# Substitutions in a nanobody against a Niveibacterium YciI family protein

The target was a YciI family protein from Niveibacterium. The modelled binding site spanned a helical surface, where charged and hydrophobic side chains lay together, and an adjacent strand.

Target sequence: MFLILLDYVAPAAEIDRHVEAHRRHLAEQYAAGRLLLSGPQVPREGGVIIACVRAREEVEAVMLRDPFVVADVVRYRVIEFVARASHPALGSFIEAPTV

Starting nanobody (VHH): AVQLQASGGGFVQPGGSLRLSCAASGFTNGGNFIGWFRQAPGKEREFVSAIYLPGGTTYYADSVKGRFTISRDNSKNTVYLQMNSLRAEDTATYYCAALEPSLNSLGPTKMYWGQGTQVTVSS

Modelled complex:
Amino acid sequence: MFLILLDYVAPAAEIDRHVEAHRRHLAEQYAAGRLLLSGPQVPREGGVIIACVRAREEVEAVMLRDPFVVADVVRYRVIEFVARASHPALGSFIEAPTV
Amino acid sequence: AVQLQASGGGFVQPGGSLRLSCAASGFTNGGNFIGWFRQAPGKEREFVSAIYLPGGTTYYADSVKGRFTISRDNSKNTVYLQMNSLRAEDTATYYCAALEPSLNSLGPTKMYWGQGTQVTVSS
Repeated sequence: MFLILLDYVAPAAEIDRHVEAHRRHLAEQYAAGRLLLSGPQVPREGGVIIACVRAREEVEAVMLRDPFVVADVVRYRVIEFVARASHPALGSFIEAPTV
Repeated sequence: AVQLQASGGGFVQPGGSLRLSCAASGFTNGGNFIGWFRQAPGKEREFVSAIYLPGGTTYYADSVKGRFTISRDNSKNTVYLQMNSLRAEDTATYYCAALEPSLNSLGPTKMYWGQGTQVTVSS
């Protein structure tokens, strides 16, 4: 599993110009089964994406198509983690032990 | 600094072929992705194709699958885009781009852009 942390590096007005394209990109990735969860940070200084892909290469393949990355309005960091436990409703997306 | 030099654009008839080249240098982390994007006038820049340098895995936009082939020459640090069965809709400025991700989560990941090369498919 992968946690992707996006940090805004442009003013909010510039970010907002790309939000619709970014959401279309995310919808495509959700439809392809690559993403589990995403949303803006609180306070709104960036975003969070959780990816259920097998390797860091696949995360980078997702991110190179993100309109925020293409427009140079974000920077991002990638953290790999092991899904040791999850809500039962997420079981088909996560290979974690369940009770 | 990462430098990307794209070449090979030109004028071609529908159904024709072109081969784009991207010479890359200046990676500090060895580089992970080199790819191609395109932008037609009045449209957003769109993904075309990319290659993962360490493993050679290739990625394509659905609109170009089966017509375009991305490849690399490891000895020259050069990535090629073979464009076959070209259509008027392929007319655009083509940009070589590279992604150099942070391997240790300490620094931000950034995309680097080369200068564009024009591809014109006359109908």

All structures were computed, and every effect on binding was judged from how a prediction model rated the interface, with nothing measured. Each round made one substitution in the parent sequence, meaning the best design up to that point. Residues are numbered sequentially along each chain, without an antibody numbering scheme.

## Round 1: F33Q

F33Q, in CDR1, was predicted to be severely damaging. The phenylalanine had rested against target helix residues E57, E60, A61 and L64, whereas the glutamine variant could not be placed reliably on the target. A flexible, polar amide was probably a poor replacement for the broad nonpolar ring.

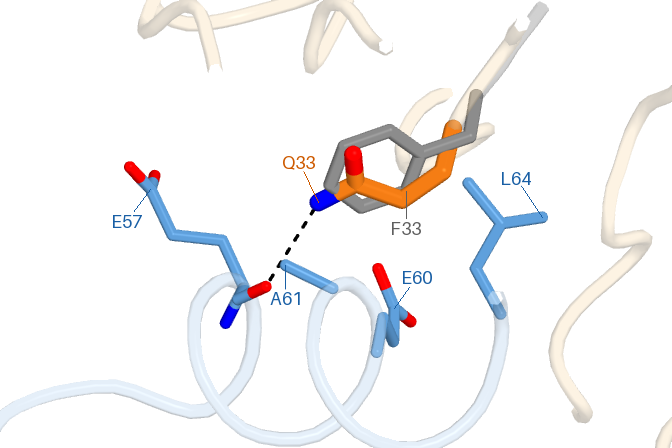
F33Q beside target E57, E60, A61 and L64, with the old side chain in gray, the new one in orange and target residues in blue. Only one of the repeated predictions is pictured each time, with dashes for its possible hydrogen bonds; the discussion ignores those that don't recur across predictions.

## Round 2: Y52A

The CDR2 substitution Y52A was predicted to be tolerated, but brought no gain and was not kept. Alanine still touched target E57, as tyrosine had, although binder L99 lost contact with target L64. The aromatic ring therefore appeared dispensable here.

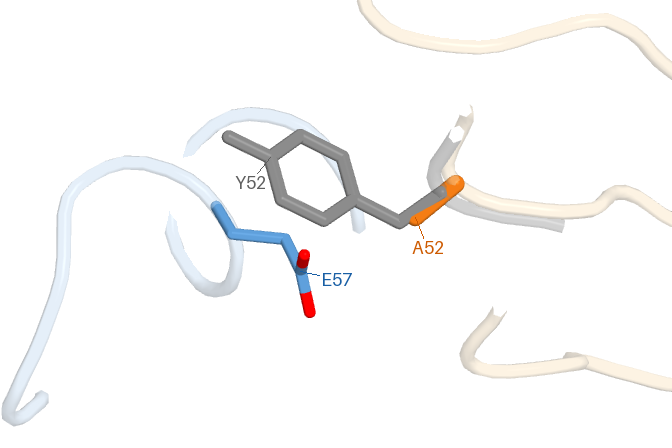
Y52A beside target E57.

## Round 3: F33V

With F33V, the modelled interface deteriorated. No dependable binding arrangement emerged to compare with the ring's contacts along the target helix. Valine is hydrophobic but short and branched, which suggested that position 33 needed reach or a flat face as well as nonpolar character.

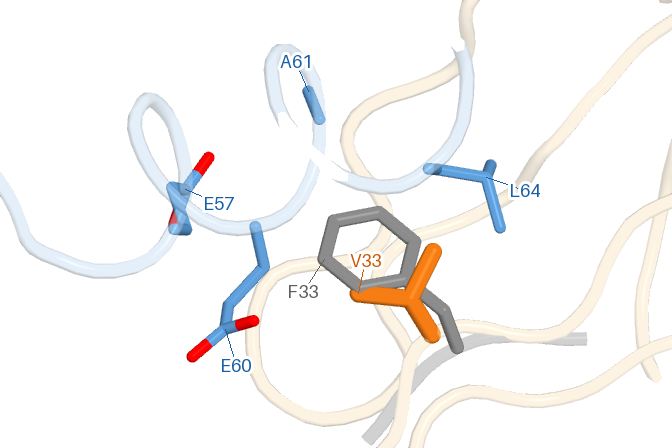
F33V with target E57, E60, A61 and L64.

## Round 4: L99Y

L99Y, in CDR3, was computed to be highly unfavorable. Leucine had lain against target E60 and L64, sharing that patch with binder F33, and with tyrosine the nanobody's position became uncertain. The larger, more rigid side chain may not have fitted the available space.

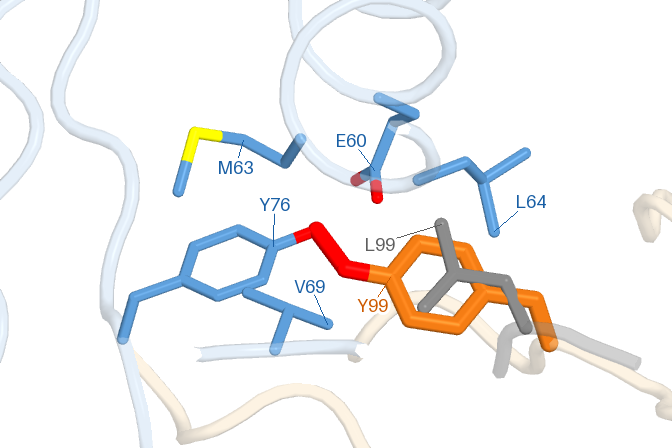
L99Y among target E60, M63, L64, V69 and Y76.

## Round 5: F33S

The F33S variant was inferior to the parent sequence by the score. It too lacked a reliable placement, and serine was presumably too small to cover the target helix from E57 to L64. Together with glutamine and valine, it pointed to a preference for the large aromatic side chain.

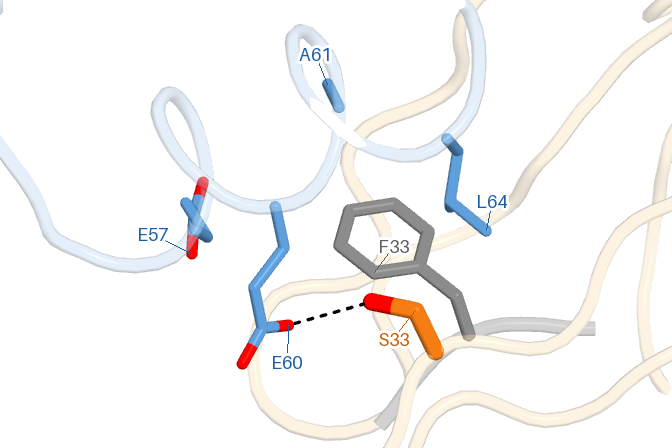
F33S against target E57, E60, A61 and L64.

## Round 6: P101Y

P101Y, in CDR3, was predicted to be advantageous and entered the parent sequence. Proline had contacted only target E60, while tyrosine reached both E60 and R56. A tyrosine ring can lie along the aliphatic stems of charged residues while leaving their tips solvated, which may have suited this surface.

Elsewhere, binder T109 gained packing and a hydrogen bond with target E60, and binder R45 formed a hydrogen bond to the backbone of target V70. Binder M111 lost its contact with target V69.

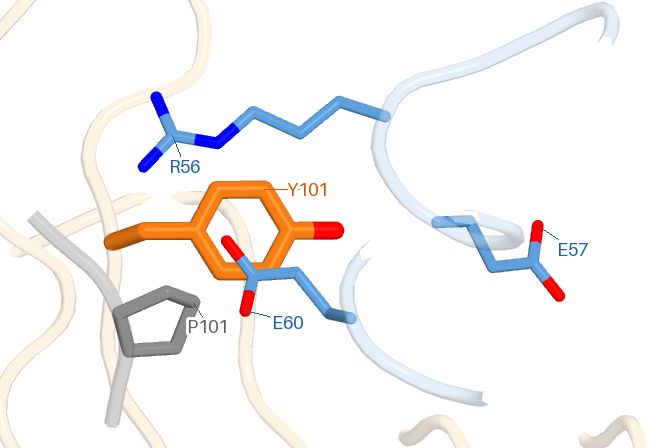
P101Y beside target R56, E57 and E60.

## Round 7: G107M

G107M, also in CDR3, was computed to be neutral, so glycine stayed. Glycine had only grazed target R56, and methionine made similarly faint contact with target R77. The backbone of binder S102 gained a hydrogen bond to target R56, and binder S105 met target I79, without any net predicted benefit.

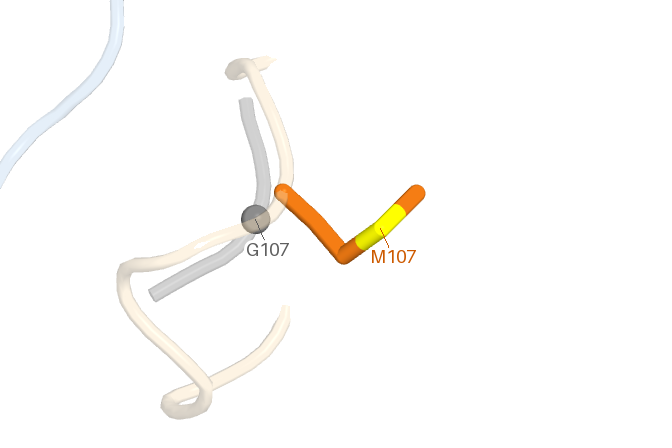
G107M, with no target residue near enough to be drawn.

## Round 8: Y101H

The Y101H variant was predicted to bind more weakly. Where tyrosine had covered target R56 and E60, histidine merely brushed E60. The hydrogen bond from binder R45 to target V70 disappeared, as did the contacts of binder T109 with target E60. The smaller, more polar ring seemed unable to provide the same packing.

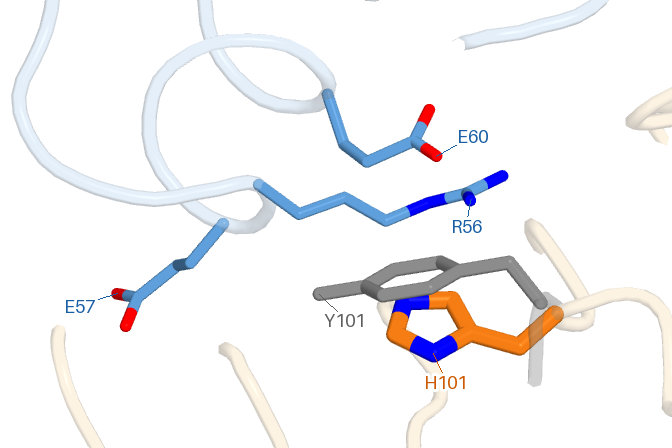
Y101H with target R56, E57 and E60.

## Round 9: Y52G

Y52G was computed to be unfavorable. Glycine retained little of tyrosine's contact with target E57, and hydrogen bonds were lost between binder R45 and target V70 and between the binder Y60 backbone and target R65. Since alanine had been tolerated in an earlier parent sequence, the cost may have come from removing the last side-chain carbon or from making CDR2 more flexible.

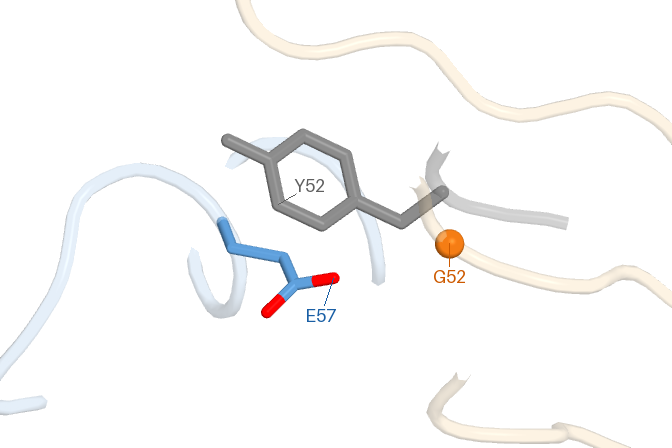
Y52G next to target E57.

## Round 10: L106N

With the CDR3 substitution L106N, the modelled interface improved, and the variant became the parent sequence. Leucine had skimmed target strand residues R77, V78 and I79. Asparagine settled against I79 and formed a hydrogen bond to the backbone of target E80.

The neighboring binder G107 gained a main-chain hydrogen bond with the backbone of target V78, and binder F47 came into contact with target L64. A short amide can satisfy exposed backbone groups as leucine cannot, and it probably helped align the loop with the strand.

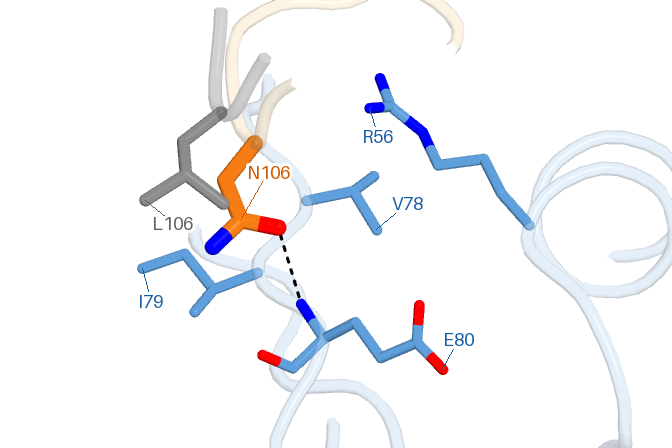
L106N alongside target R56, V78, I79 and E80.

## Round 11: S105P

S105P, at the adjacent CDR3 position, was predicted to be damaging. Serine had made only marginal contact with target R56, and proline did little more with R56 and V78. However, binder N106 lost its hydrogen bond to target E80, and binder G107 lost those to target R56 and V78. Proline's constrained backbone probably distorted the loop, and a new salt bridge between binder E44 and target R17 did not compensate.

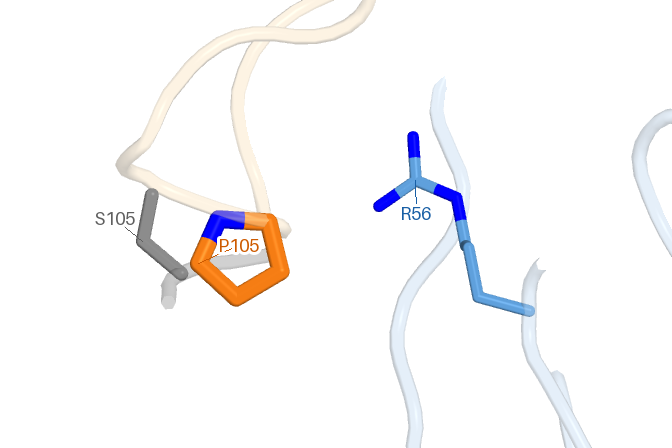
S105P near target R56.

## Round 12: K110E

K110E, a charge reversal in CDR3, was superior by the score and was carried forward. Neither side chain made a persistent target contact in this comparison, and the only gain was between binder E44 and target H18, so the contacts did not readily explain the result. The lysine had been near target R75 in the starting design, making relief of electrostatic repulsion one possibility.

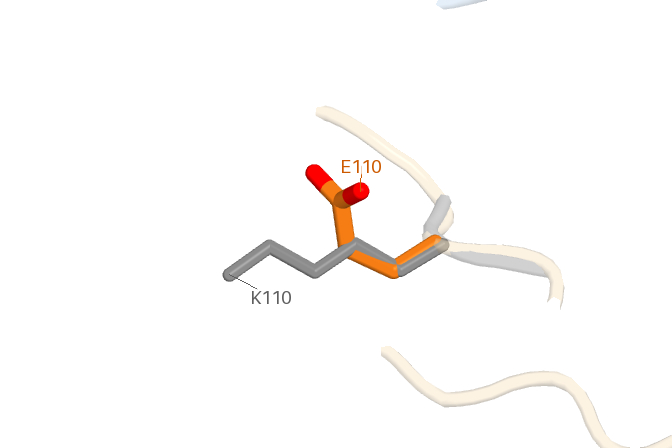
K110E, with no target residue close enough to appear.

## Round 13: T109N

The CDR3 variant T109N was predicted to bind more weakly. Threonine had formed hydrogen bonds to target R56 and E60, lain against E60 and Y76, and paired its backbone with that of Y76. Asparagine kept these bonds and added one to Y76, but no longer packed against E60.

Although binder P108 gained contact with target R77, binder N106 lost its hold on target I79 and E80, and binder L99 parted from target L64. The added local bonding apparently did not repay the disturbance to the rest of the loop.

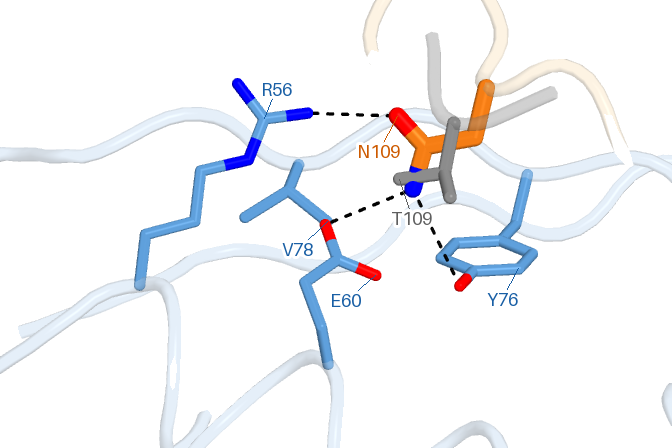
T109N among target R56, E60, Y76 and V78.

## Round 14: Y101P

Y101P, which restored the starting residue, made the modelled interface deteriorate sharply. Tyrosine's packing against target R56 and E60 shrank to a glancing contact with E60. Binder F33 gained contact with target A61, but binder N106 and G107 lost their hydrogen bonds to target E80, R56 and V78. This suggested that the tyrosine also supported the part of CDR3 lying along the strand.

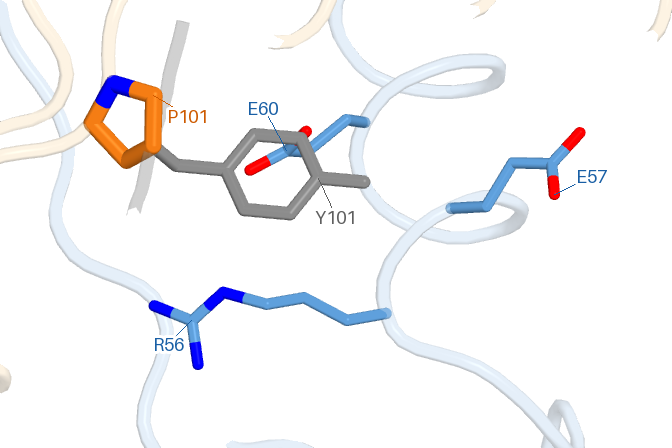
Y101P beside target R56, E57 and E60.

## Round 15: T109R

T109R was inferior by the score. Arginine kept the backbone pairing with target Y76, contacted E60, Y76 and V78, and formed a salt bridge with E60. It also put a positive charge near target R56, to which threonine had been hydrogen bonded. Binder F33 gained contact with target A61, while binder N106 and G107 again lost their hydrogen bonds. Repulsion and bulk probably outweighed the salt bridge.

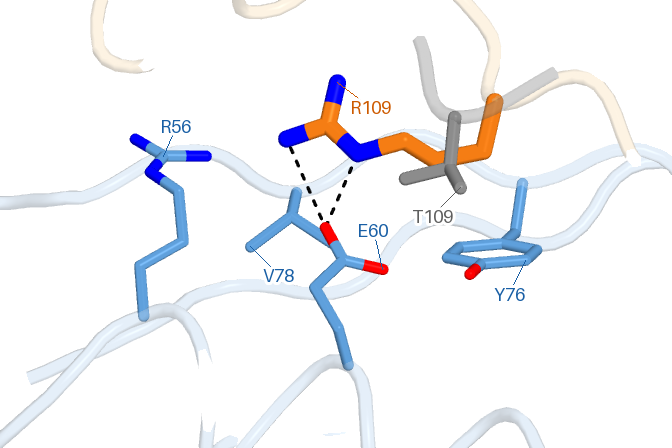
T109R with target R56, E60, Y76 and V78.

## Round 16: L99F

L99F was predicted to be severely damaging. Leucine had fitted against target E60 and L64, but phenylalanine yielded no trustworthy model of the complex. Because tyrosine had behaved similarly, aromatic bulk was a likelier cause than the tyrosine hydroxyl.

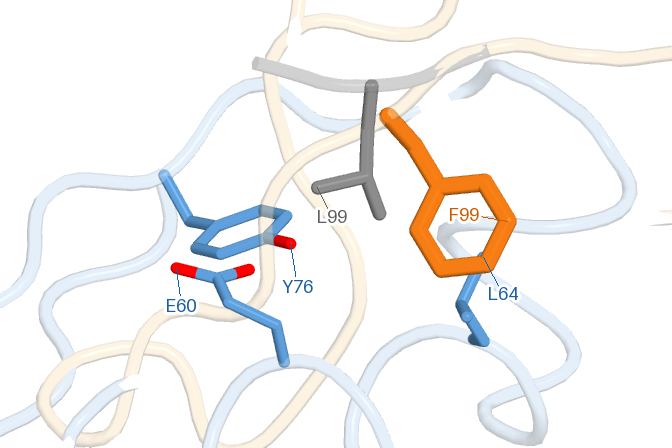
L99F laid onto the earlier design's pose, with target E60, L64 and Y76.

## The design carrying P101Y/L106N/K110E

The best design overall carried P101Y/L106N/K110E. It was far superior to the starting nanobody by the score, and its interface was predicted with confidence.

Final sequence: AVQLQASGGGFVQPGGSLRLSCAASGFTNGGNFIGWFRQAPGKEREFVSAIYLPGGTTYYADSVKGRFTISRDNSKNTVYLQMNSLRAEDTATYYCAALEYSLNSNGPTEMYWGQGTQVTVSS

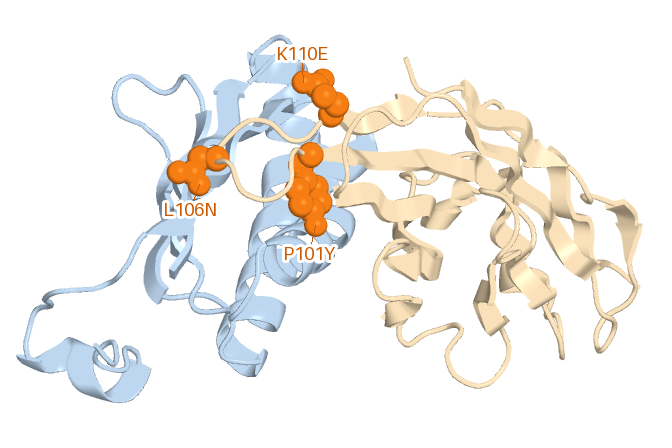
The whole final complex, with the target in pale blue, the binder in pale orange and the P101Y/L106N/K110E side chains as orange spheres.

Against the target helix bearing R56, E57, E60 and L64, the predictions favored closely fitted binder side chains: phenylalanine at 33, leucine at 99 and tyrosine at 101. Along the target strand they favored hydrogen bonds to the backbone, made by a short amide at 106 and by the main chain at 107 and 109, where a compact threonine also bridged to the helix. Glutamate was preferred to lysine at 110, and position 52 accepted alanine as well as tyrosine. Binder F37, R45, F47, M111 and W113 covered target L64, R65, V69 and V70, although these binder positions were never varied.

The predictions disfavored smaller or polar residues at 33, aromatic rings at 99, histidine or proline at 101, glycine at 52, proline at 105, and asparagine or arginine at 109. They also weighed against adding an isolated hydrogen bond or salt bridge at the expense of the bonds between CDR3 and the target strand.